The target is the plasmid maintenance system antidote protein.

Target sequence: MKYDINILKGIRPGIIIERDLHRLNLSQIDLARKIGEYPSRITEIIKGRRKLNIPLSLKLEQEMGYETGFLMTLQVFYEIRLVENRQQPTPDITKLSPSLFWDTKIEKIDWQRHKRAVIERVMAYGNAEEKAEIRRFYGDQQIEKYARPANSYRIAYRAKPKST

Starting binder sequence: SEARERLRFLAELFAEAVAEGPDSEQRDRALEYLGLALEAGGGVEFARFALEAVRDVPSLRRRVADFVRESLDEFPREVAERVREILRRV

The two are predicted to dock like this:
């Protein structure tokens, strides 16, 4: 299989492996048997729960018909992106109630990408400590830019009223 | 072109993530692919490719459109306006 790496940068290798298995009508169990690996190891790679290493990637590349180094190159670009995302600053999550973010895990939020949604929710439903922390983190200019008067939040379809 | 092929591939992955369900894991993956497409400057083509990928499944097409609509603040203003017009037909 031939891929241009520039099309795939930032995509986890397991996504590509899974899609190509479907195209080949091969099961994860069949793949594991062909390369001498446990099926659970293949499943964990595909789901992103286990990191590829060079020995396993070489077996997969040879069996799946990828160019040598293809999967590890994808893995490297994906891991760089993960590190860059973790290096972004976060608010002090100990000051934020998890119930305010009932629809996701607070430690997994991308605070820059979802800035507007976070500001809208906290300014509408947060307590004084939570509002102060979000204002400290994003800065007053961003709060004024994205915060809406409380009455505009009657389109609260985006967030359930929190229990108090 | 290479850029267009990338945007189509990202849009297909996005639609697949939306199709897998509303779980936070699938939502995070969908937002990741959207983010990669926006970094490439391809928001309009991404939206068109995403709706094209699910054109034969009306309920999924509505879910994809809703997800993009909820994410319009991530788009540059002029791109968001054009994407909003695309979404009105869904």
């Amino acid at each position: 299989m031939k891929y241009d790496i520039n099309i795939l940068k930032g995509i986890r290798p397991g996504i590509i492996i899974e899609r190509d298995l479907h195209r080949l009508n091969l099961s994860q169990i069949d793949l594991a048997r062909k390369i001498g690996e446990y099926p659970s190891r293949i499943t964990e790679i595909i789901k992103g729960r286990r990191k590829l290493n060079i020995p396993l990637s070489l077996k997969l590349e040879q069996e799946m018909g990828y160019e040598t180094g293809f999967l590890m190159t994808l893995q490297v670009f994906y891991e760089i992106r993960l590190v860059e995302n973790r290096q972004q600053p976060t608010p002090d999550i100990t000051k934020l109630s998890p119930s305010l973010f009932w629809d996701t895990k607070i430690e997994k939020i991308d605070w820059q990408r979802h800035k507007r949604a976070v500001i809208e929710r906290v300014m509408a439903y947060g307590n004084a400590e939570e509002k102060a922390e979000i204002r400290r983190f994003y800065g007053d200019q961003q709060i004024e830019k994205y915060a809406r008067p409380a009455n505009s939040y009657r389109i609260a379809y985006r967030a359930k009223p929190k229990s108090t | 072109s290479e850029a267009r092929e990338r945007l189509r591939f990202l849009a297909e992955l996005f639609a697949e993530a939306v199709a897998e369900g509303p779980d936070s894991e699938q939502r995070d993956r969908a937002l990741e692919y959207l983010g990669l497409a926006l970094e490439a400057g391809g928001g309009v083509e991404f939206a068109r490719f995403a709706l094209e990928a699910v054109r034969d499944v009306p309920s999924l097409r509505r879910r994809v459109a809703d997800f993009v609509r909820e994410s319009l603040d991530e788009f540059p203003r002029e791109v968001a306006e054009r994407v909003r017009e695309i979404l009105r037909r869904v």

All structures and binding outcomes here are computed predictions, and none has been tested by experiment.

Q: Is the binder's p.Glu39Tyr + p.Glu74Asp variant expected to keep, gain or lose binding to the target?

A: It is likely to lose a great deal, so the starting design remains the baseline. Originally, Glu39 in the binder's second helix forms a salt bridge with target Arg81, and Glu74 in the fourth rests against target Arg113. Tyrosine removes a charge and aspartate shortens a side chain, but the variant cannot be placed reliably enough to show which matters.

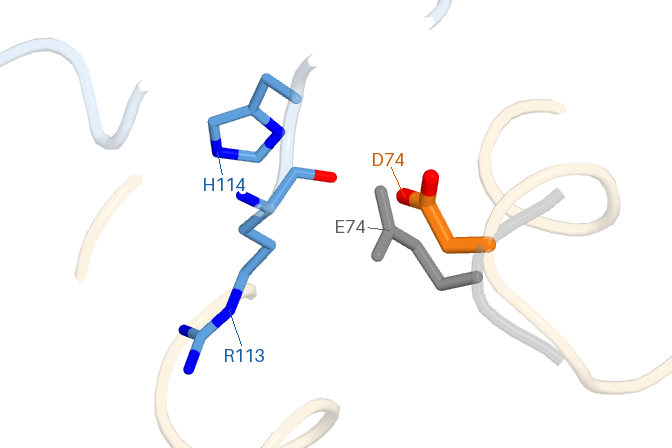
The p.Glu74Asp substitution is overlaid on the earlier pose near target Arg113 and His114, with the old side chain gray, the new one orange and target residues blue. In every panel, a dashed line is a polar contact in that particular model; the text follows the consensus of the predictions, so the two can differ.

Q: If we introduce p.Gly35Asp, should we expect the binder to improve?

A: Yes, improvement is expected, and this becomes the baseline. Gly35, in the second helix, only grazes target Arg113, whereas aspartate offers a carboxylate and forms a salt bridge with it. The binder also repositions, pairing its Glu32 with target Arg81. Acidic side chains appear to suit these arginines.

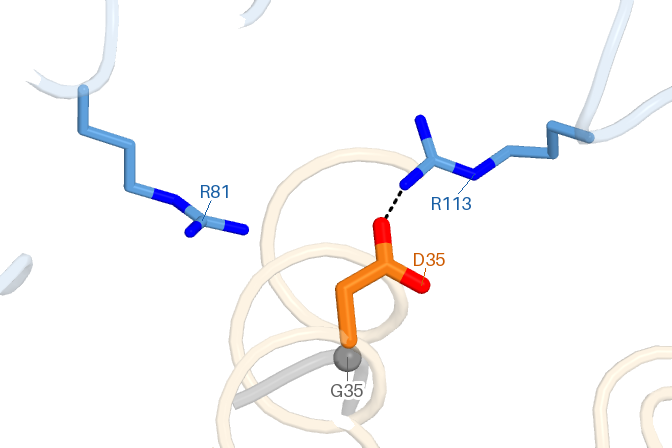
The p.Gly35Asp substitution is shown with target Arg81 and Arg113.

Q: Does p.Leu31Arg + p.Leu36Lys make the binder bind better?

A: No, predicted binding is far worse, and the baseline stands. In the second helix, Leu31 lies against target Arg113, and Leu36 against target Gly10 and Arg81. The variant has no dependable placement. Both substitutions bring positive charge toward arginines, so repulsion is a plausible cause.

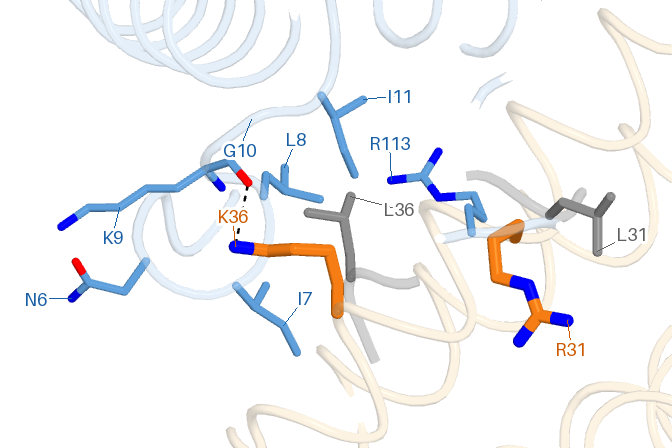
The p.Leu31Arg and p.Leu36Lys substitutions are shown with target residues Asn6 through Ile11 and Arg113.

Q: Should the p.Glu2Leu variant keep, gain or lose binding?

A: It is likely to keep about the same binding, so it is not adopted. Glu2, at the start of the first helix, hydrogen-bonds to target Asn6 but sits near the like charge of target Asp4. Leucine instead touches target Asp4 and Ile7, while binder Arg77 gains a salt bridge with target Glu120. The gains and the lost hydrogen bond may roughly cancel.

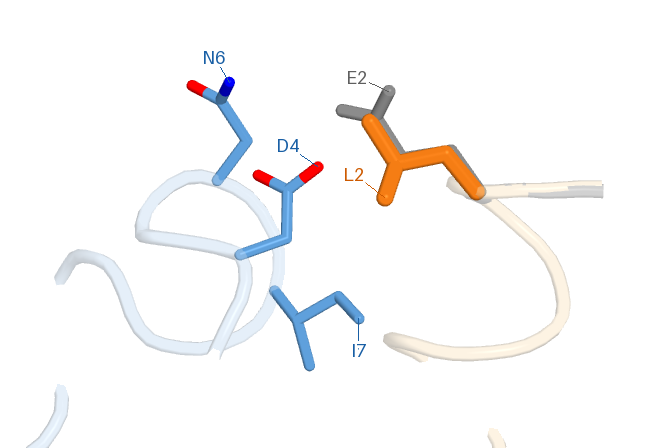
The p.Glu2Leu substitution is shown with target Asp4, Asn6 and Ile7, the old binder overlaid on the new pose.

Q: With p.Leu31Gln + p.Glu39Trp, should we expect an improvement?

A: No, expect a steep decline, which leaves the baseline in place. Gln31 gives up leucine's contact with target Arg113. Trp39 leans on target Arg81 and hydrogen-bonds to target Glu84, but cannot keep the salt bridge. The binder moves, gaining some contacts along its second helix while its first loses links to target Asn6, Ile11 and Arg19. The new contacts seem a poor exchange for the old.

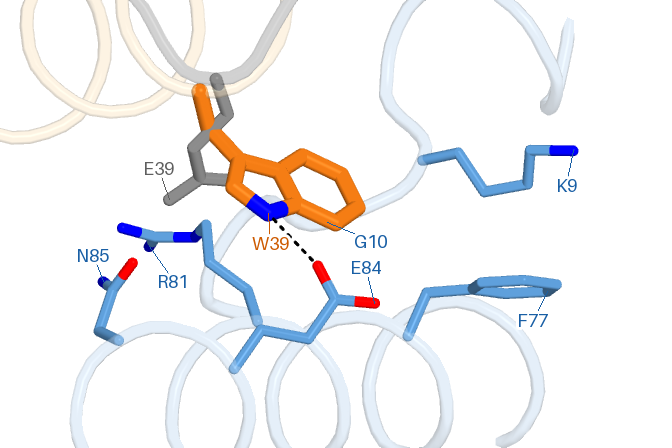
The p.Glu39Trp substitution is shown near target Arg81, Glu84 and Asn85, the old binder overlaid on the new pose.

Q: Does p.Ala3Arg + p.Tyr33Met + p.Arg77Tyr strengthen binding?

A: Yes, predicted binding goes up, and all three are carried forward. Their own contacts do not explain it: binder positions 3 and 77 have no lasting partner before or after, and position 33 just brushes target Ile15 either way.

The binder does settle differently. Its Phe9 reaches target Tyr3, and its Glu25 and Arg29 form salt bridges with target Lys47 and Glu18, respectively. Meanwhile Glu2 loses its hydrogen bond to target Asn6, and Leu31 leaves target Arg113. No single substitution can take the credit.

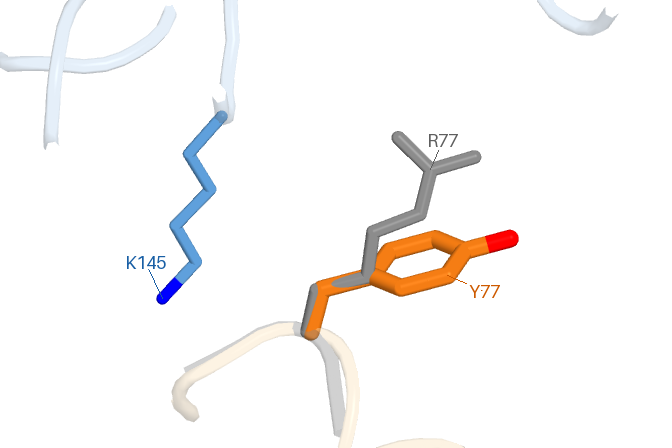
The p.Arg77Tyr substitution is shown with target Lys145, the old binder overlaid on the new pose.

Q: Is the p.Arg29Phe variant expected to keep, gain or lose binding?

A: It is likely to lose binding and is set aside. Arg29, in the second helix, both lies against target Ile15 and pairs with target Glu18. Phenylalanine preserves only the nonpolar contact. Elsewhere, binder Glu74 gains contact with target Arg113 and Phe9 leaves target Tyr3. Since this substitution comes alone, it suggests that the salt bridge is worth keeping.

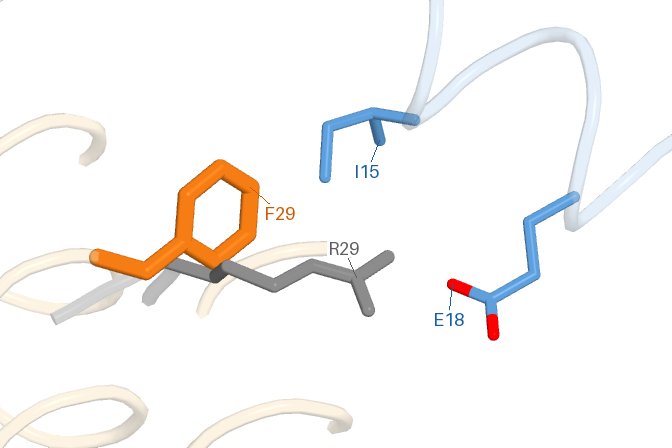
The p.Arg29Phe substitution is shown with target Ile15 and Glu18.

Q: If we introduce p.Glu74Phe + p.Glu78Lys, should the binder improve?

A: Yes, improvement is expected, and the pair joins the baseline. Glu74 hardly reaches target Arg113, whereas Phe74 rests against both Arg113 and His114, flat groups that suit an aromatic ring. Binder Leu31 returns to target Arg113, and the backbones of Leu72 and Phe75 gain hydrogen bonds to target Arg116. Position 78 has no stable contact either way, so the ring is the more visible explanation, though the change in charge could also help.

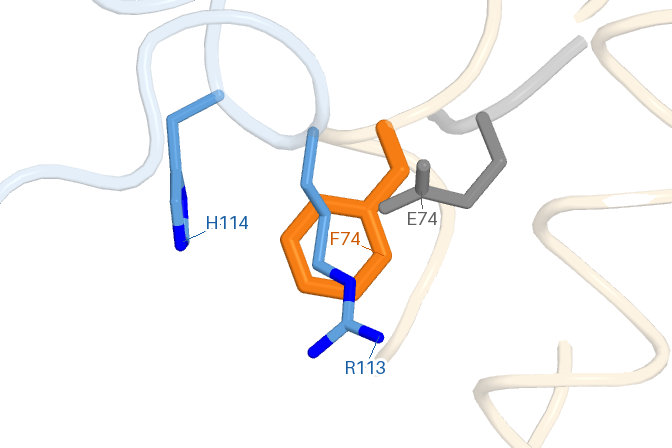
The p.Glu74Phe substitution is shown with target Arg113 and His114.

Q: Does p.Glu5Gln + p.Glu39Arg improve binding?

A: No, predicted binding falls sharply, and neither is kept. Gln5, in the first helix, touches target Ile7 as glutamate does. Arg39 trades the salt bridge with target Arg81 for a hydrogen bond to target Asn85. The binder also loses the contacts of Leu31 with target Arg113, Asp73 with target Arg116, and Tyr77 with the backbone of target Tyr146. Charge reversal beside Arg81 is the likelier cause, though it is not tested alone.

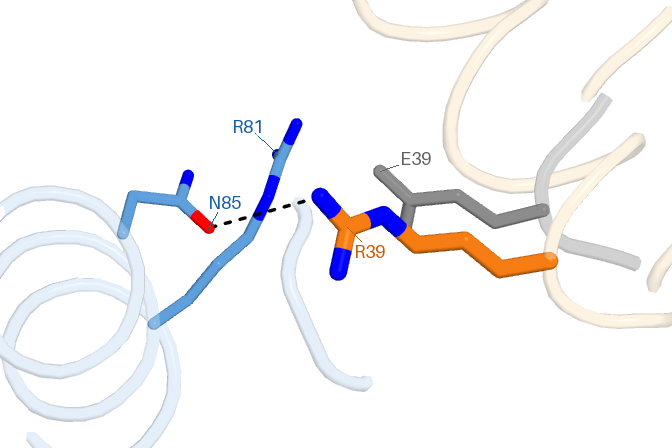
The p.Glu39Arg substitution is shown with target Arg81 and Asn85.

Q: Would the p.Glu12Arg + p.Phe75Trp variant keep, gain or lose binding?

A: It is likely to keep roughly the same binding, and the baseline is unchanged. In the first helix, Arg12 replaces a salt bridge to target Arg19 with a pairing of like charges, at surprisingly little apparent cost. Binder Glu16, which also pairs with Arg19, may suffice. Loop position 75 hydrogen-bonds to target Arg116 through its backbone, which tryptophan does too.

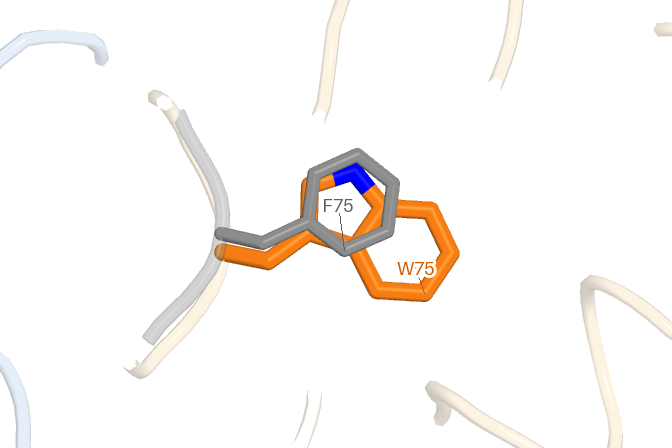
The p.Phe75Trp substitution is shown, with no target residue close enough to be drawn.

Q: If we revert with p.Asp35Gly, should we expect an improvement?

A: No, expect a decline, so Asp35 stays. Its salt bridge with target Arg113 gives way to glycine's glancing contact. This mirrors the earlier gain, and single substitutions in both directions now favor aspartate.

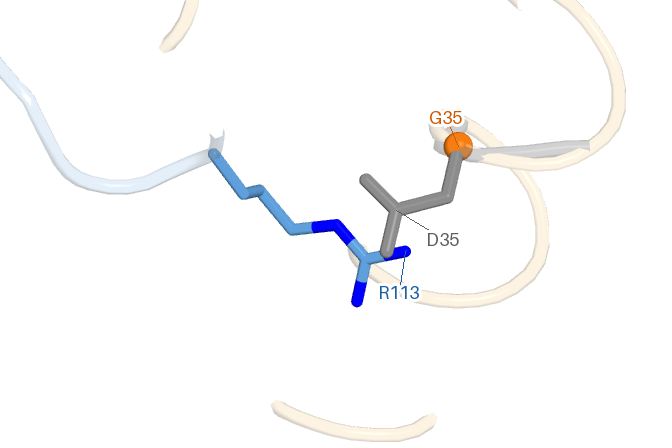
The p.Asp35Gly substitution is shown with target Arg113, the old binder overlaid on the new pose.

Q: Does p.Leu31Ile + p.Met33Glu give better binding?

A: No, predicted binding is much worse, and the baseline holds. Ile31 still meets target Arg113. Met33 by now rests on target Ile11, but Glu33 loses that contact and only skims target Ile15. Binder Glu25 gains a salt bridge with target Arg49, yet Glu5 and Phe9 leave target Ile7, and Asp73 loses target Arg116. A charge probably suits this nonpolar patch poorly, although branched isoleucine may also strain the helix.

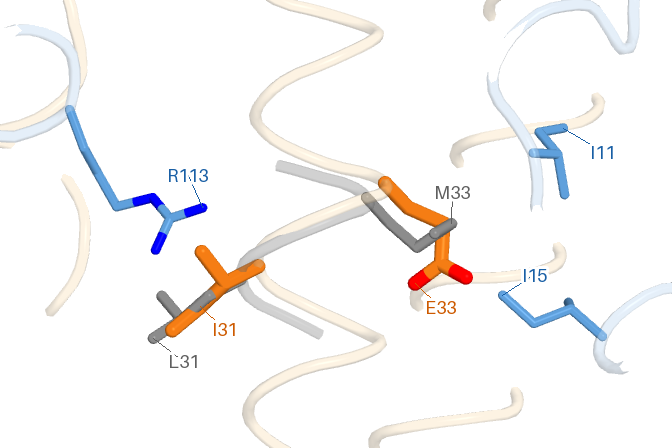
The p.Leu31Ile and p.Met33Glu substitutions are shown with target Ile11, Ile15 and Arg113.

Q: Is the p.Glu25Val + p.Leu36Lys + p.Phe75Tyr variant expected to keep, gain or lose binding?

A: It is likely to lose heavily and is discarded. In the baseline, Glu25 is only at the fringe of target Lys47, Leu36 lies against target Gly10 and Arg81, and Phe75 binds target Arg116 through its backbone. No trustworthy arrangement emerges for the variant. Suspicion falls on Lys36, which appears in an earlier collapse, though never by itself.

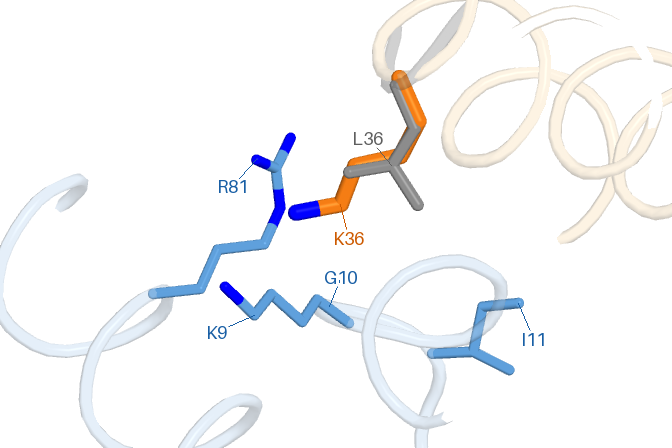
The p.Leu36Lys substitution is overlaid on the earlier pose with target Lys9, Gly10, Ile11 and Arg81.

Q: Should p.Glu2Gln + p.Arg6Val + p.Asp35Asn improve the binder?

A: No, expect a large decline, so the baseline is retained. The variant's position on the target is too uncertain to read. Valine cannot make the hydrogen bonds that Arg6, in the first helix, gives to the backbone of target Ile7 and Lys9. Asparagine lacks the charge that pairs Asp35 with target Arg113. These losses could outweigh any relief from neutralizing Glu2 near target Asp4.

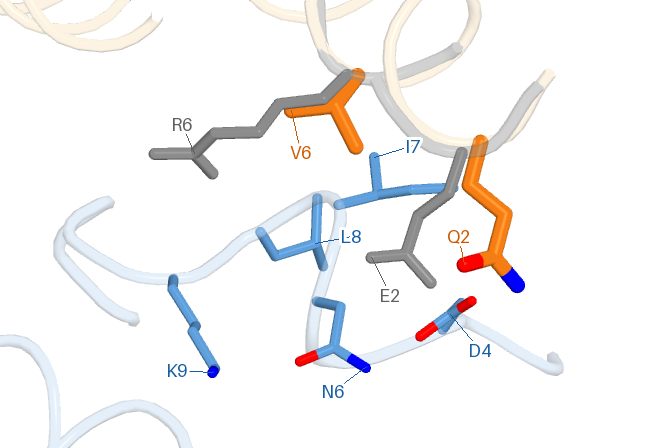
The p.Glu2Gln and p.Arg6Val substitutions are overlaid on the earlier pose with target Asp4, Asn6, Ile7, Leu8 and Lys9.

Q: Does p.Glu5Phe + p.Leu31Trp + p.Pro76Gln make binding stronger?

A: No, predicted binding is far weaker, and none is adopted. Phe5 keeps the contact with target Ile7, but Trp31 leaves target Arg113 and merely grazes His114. Gln76 loses proline's contacts with target Lys145 and Tyr146. The binder shifts, and although Asp35 finds target Arg81 and Leu36 finds target Ile11, binder Leu72, Asp73 and Phe75 all release target Arg116. Extra bulk at 31 or a looser loop at 76 could be responsible.

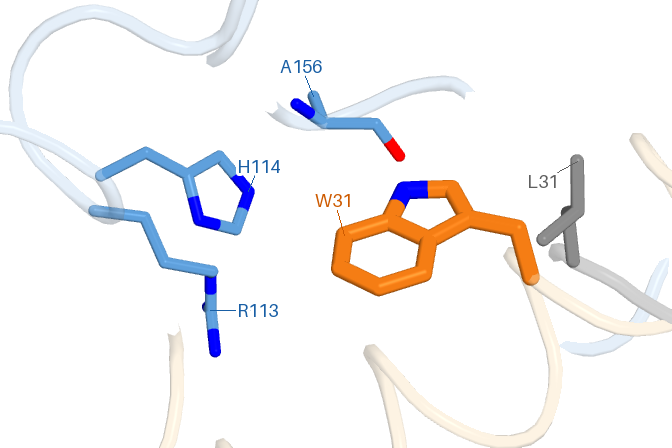
The p.Leu31Trp substitution is shown with target Arg113, His114 and Ala156.

Q: On the present baseline, is p.Glu2Leu expected to keep, gain or lose binding?

A: It is likely to lose binding, so Glu2 stays. Glutamate here touches target Asn6 and lies near Asp4, while leucine touches Asn6 and Ile7, and binder Leu36 gains target Ile11. Farther away, however, the backbones of Leu72 and Phe75 lose target Arg116, and Pro76 loses target Lys145. The local contacts do not explain the decline, but a substitution that is neutral in one design can evidently be costly in another.

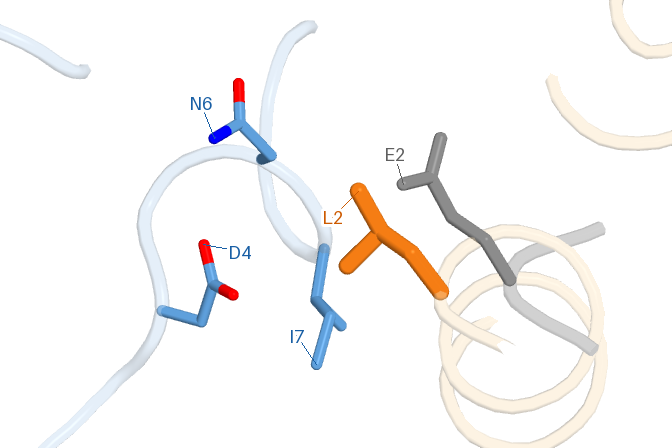
The p.Glu2Leu substitution is shown with target Asp4, Asn6 and Ile7.

The best design overall is p.Ala3Arg + p.Tyr33Met + p.Gly35Asp + p.Glu74Phe + p.Arg77Tyr + p.Glu78Lys. Its interface is confidently modelled, and it is predicted to bind far better than the start.

Final binder sequence: SERRERLRFLAELFAEAVAEGPDSEQRDRALEMLDLALEAGGGVEFARFALEAVRDVPSLRRRVADFVRESLDFFPYKVAERVREILRRV

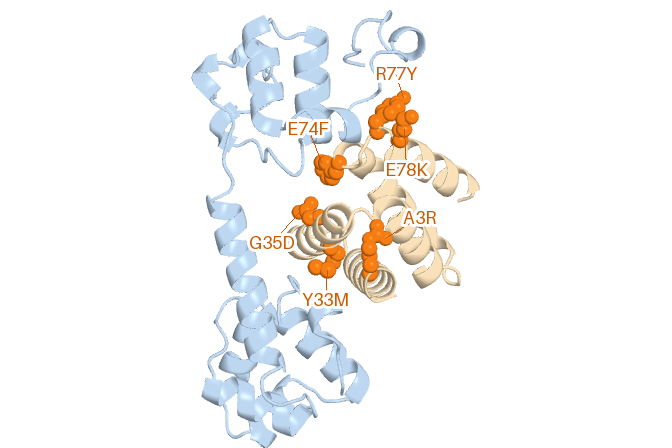
The whole final complex is shown with the target pale blue, the binder pale orange and the side chains that differ from the start as orange spheres.

For this target, the predictions favor nonpolar side chains against its isoleucine-rich patch of Ile7, Ile11, Ile15 and Ile16. Binder Phe9, Leu10, Leu13 and Met33 supply them, while Arg6 hydrogen-bonds to the neighboring target backbone.

Around that patch, they favor complementary charges: binder Asp35 for target Arg113, Glu39 for Arg81, Asp73 for Arg116, Glu16 for Arg19, and Arg29 for Glu18. Asp35 and Arg29 have the firmest support because each is tested alone, whereas Glu12 appears more dispensable.

The favored design also holds leucines at 31 and 36 and an aromatic ring at 74 against target Arg113 and His114. The binder backbone at 72 and 75 engages target Arg116, while Pro76 and Tyr77 lie along target residues 145 to 149.

The predictions argue against removing the charges at 29 and 35. More tentatively, since these substitutions come in combinations, they argue against replacing Glu39, Leu31, Arg6 or Pro76, against lysine at 36, and against a negative charge at 33.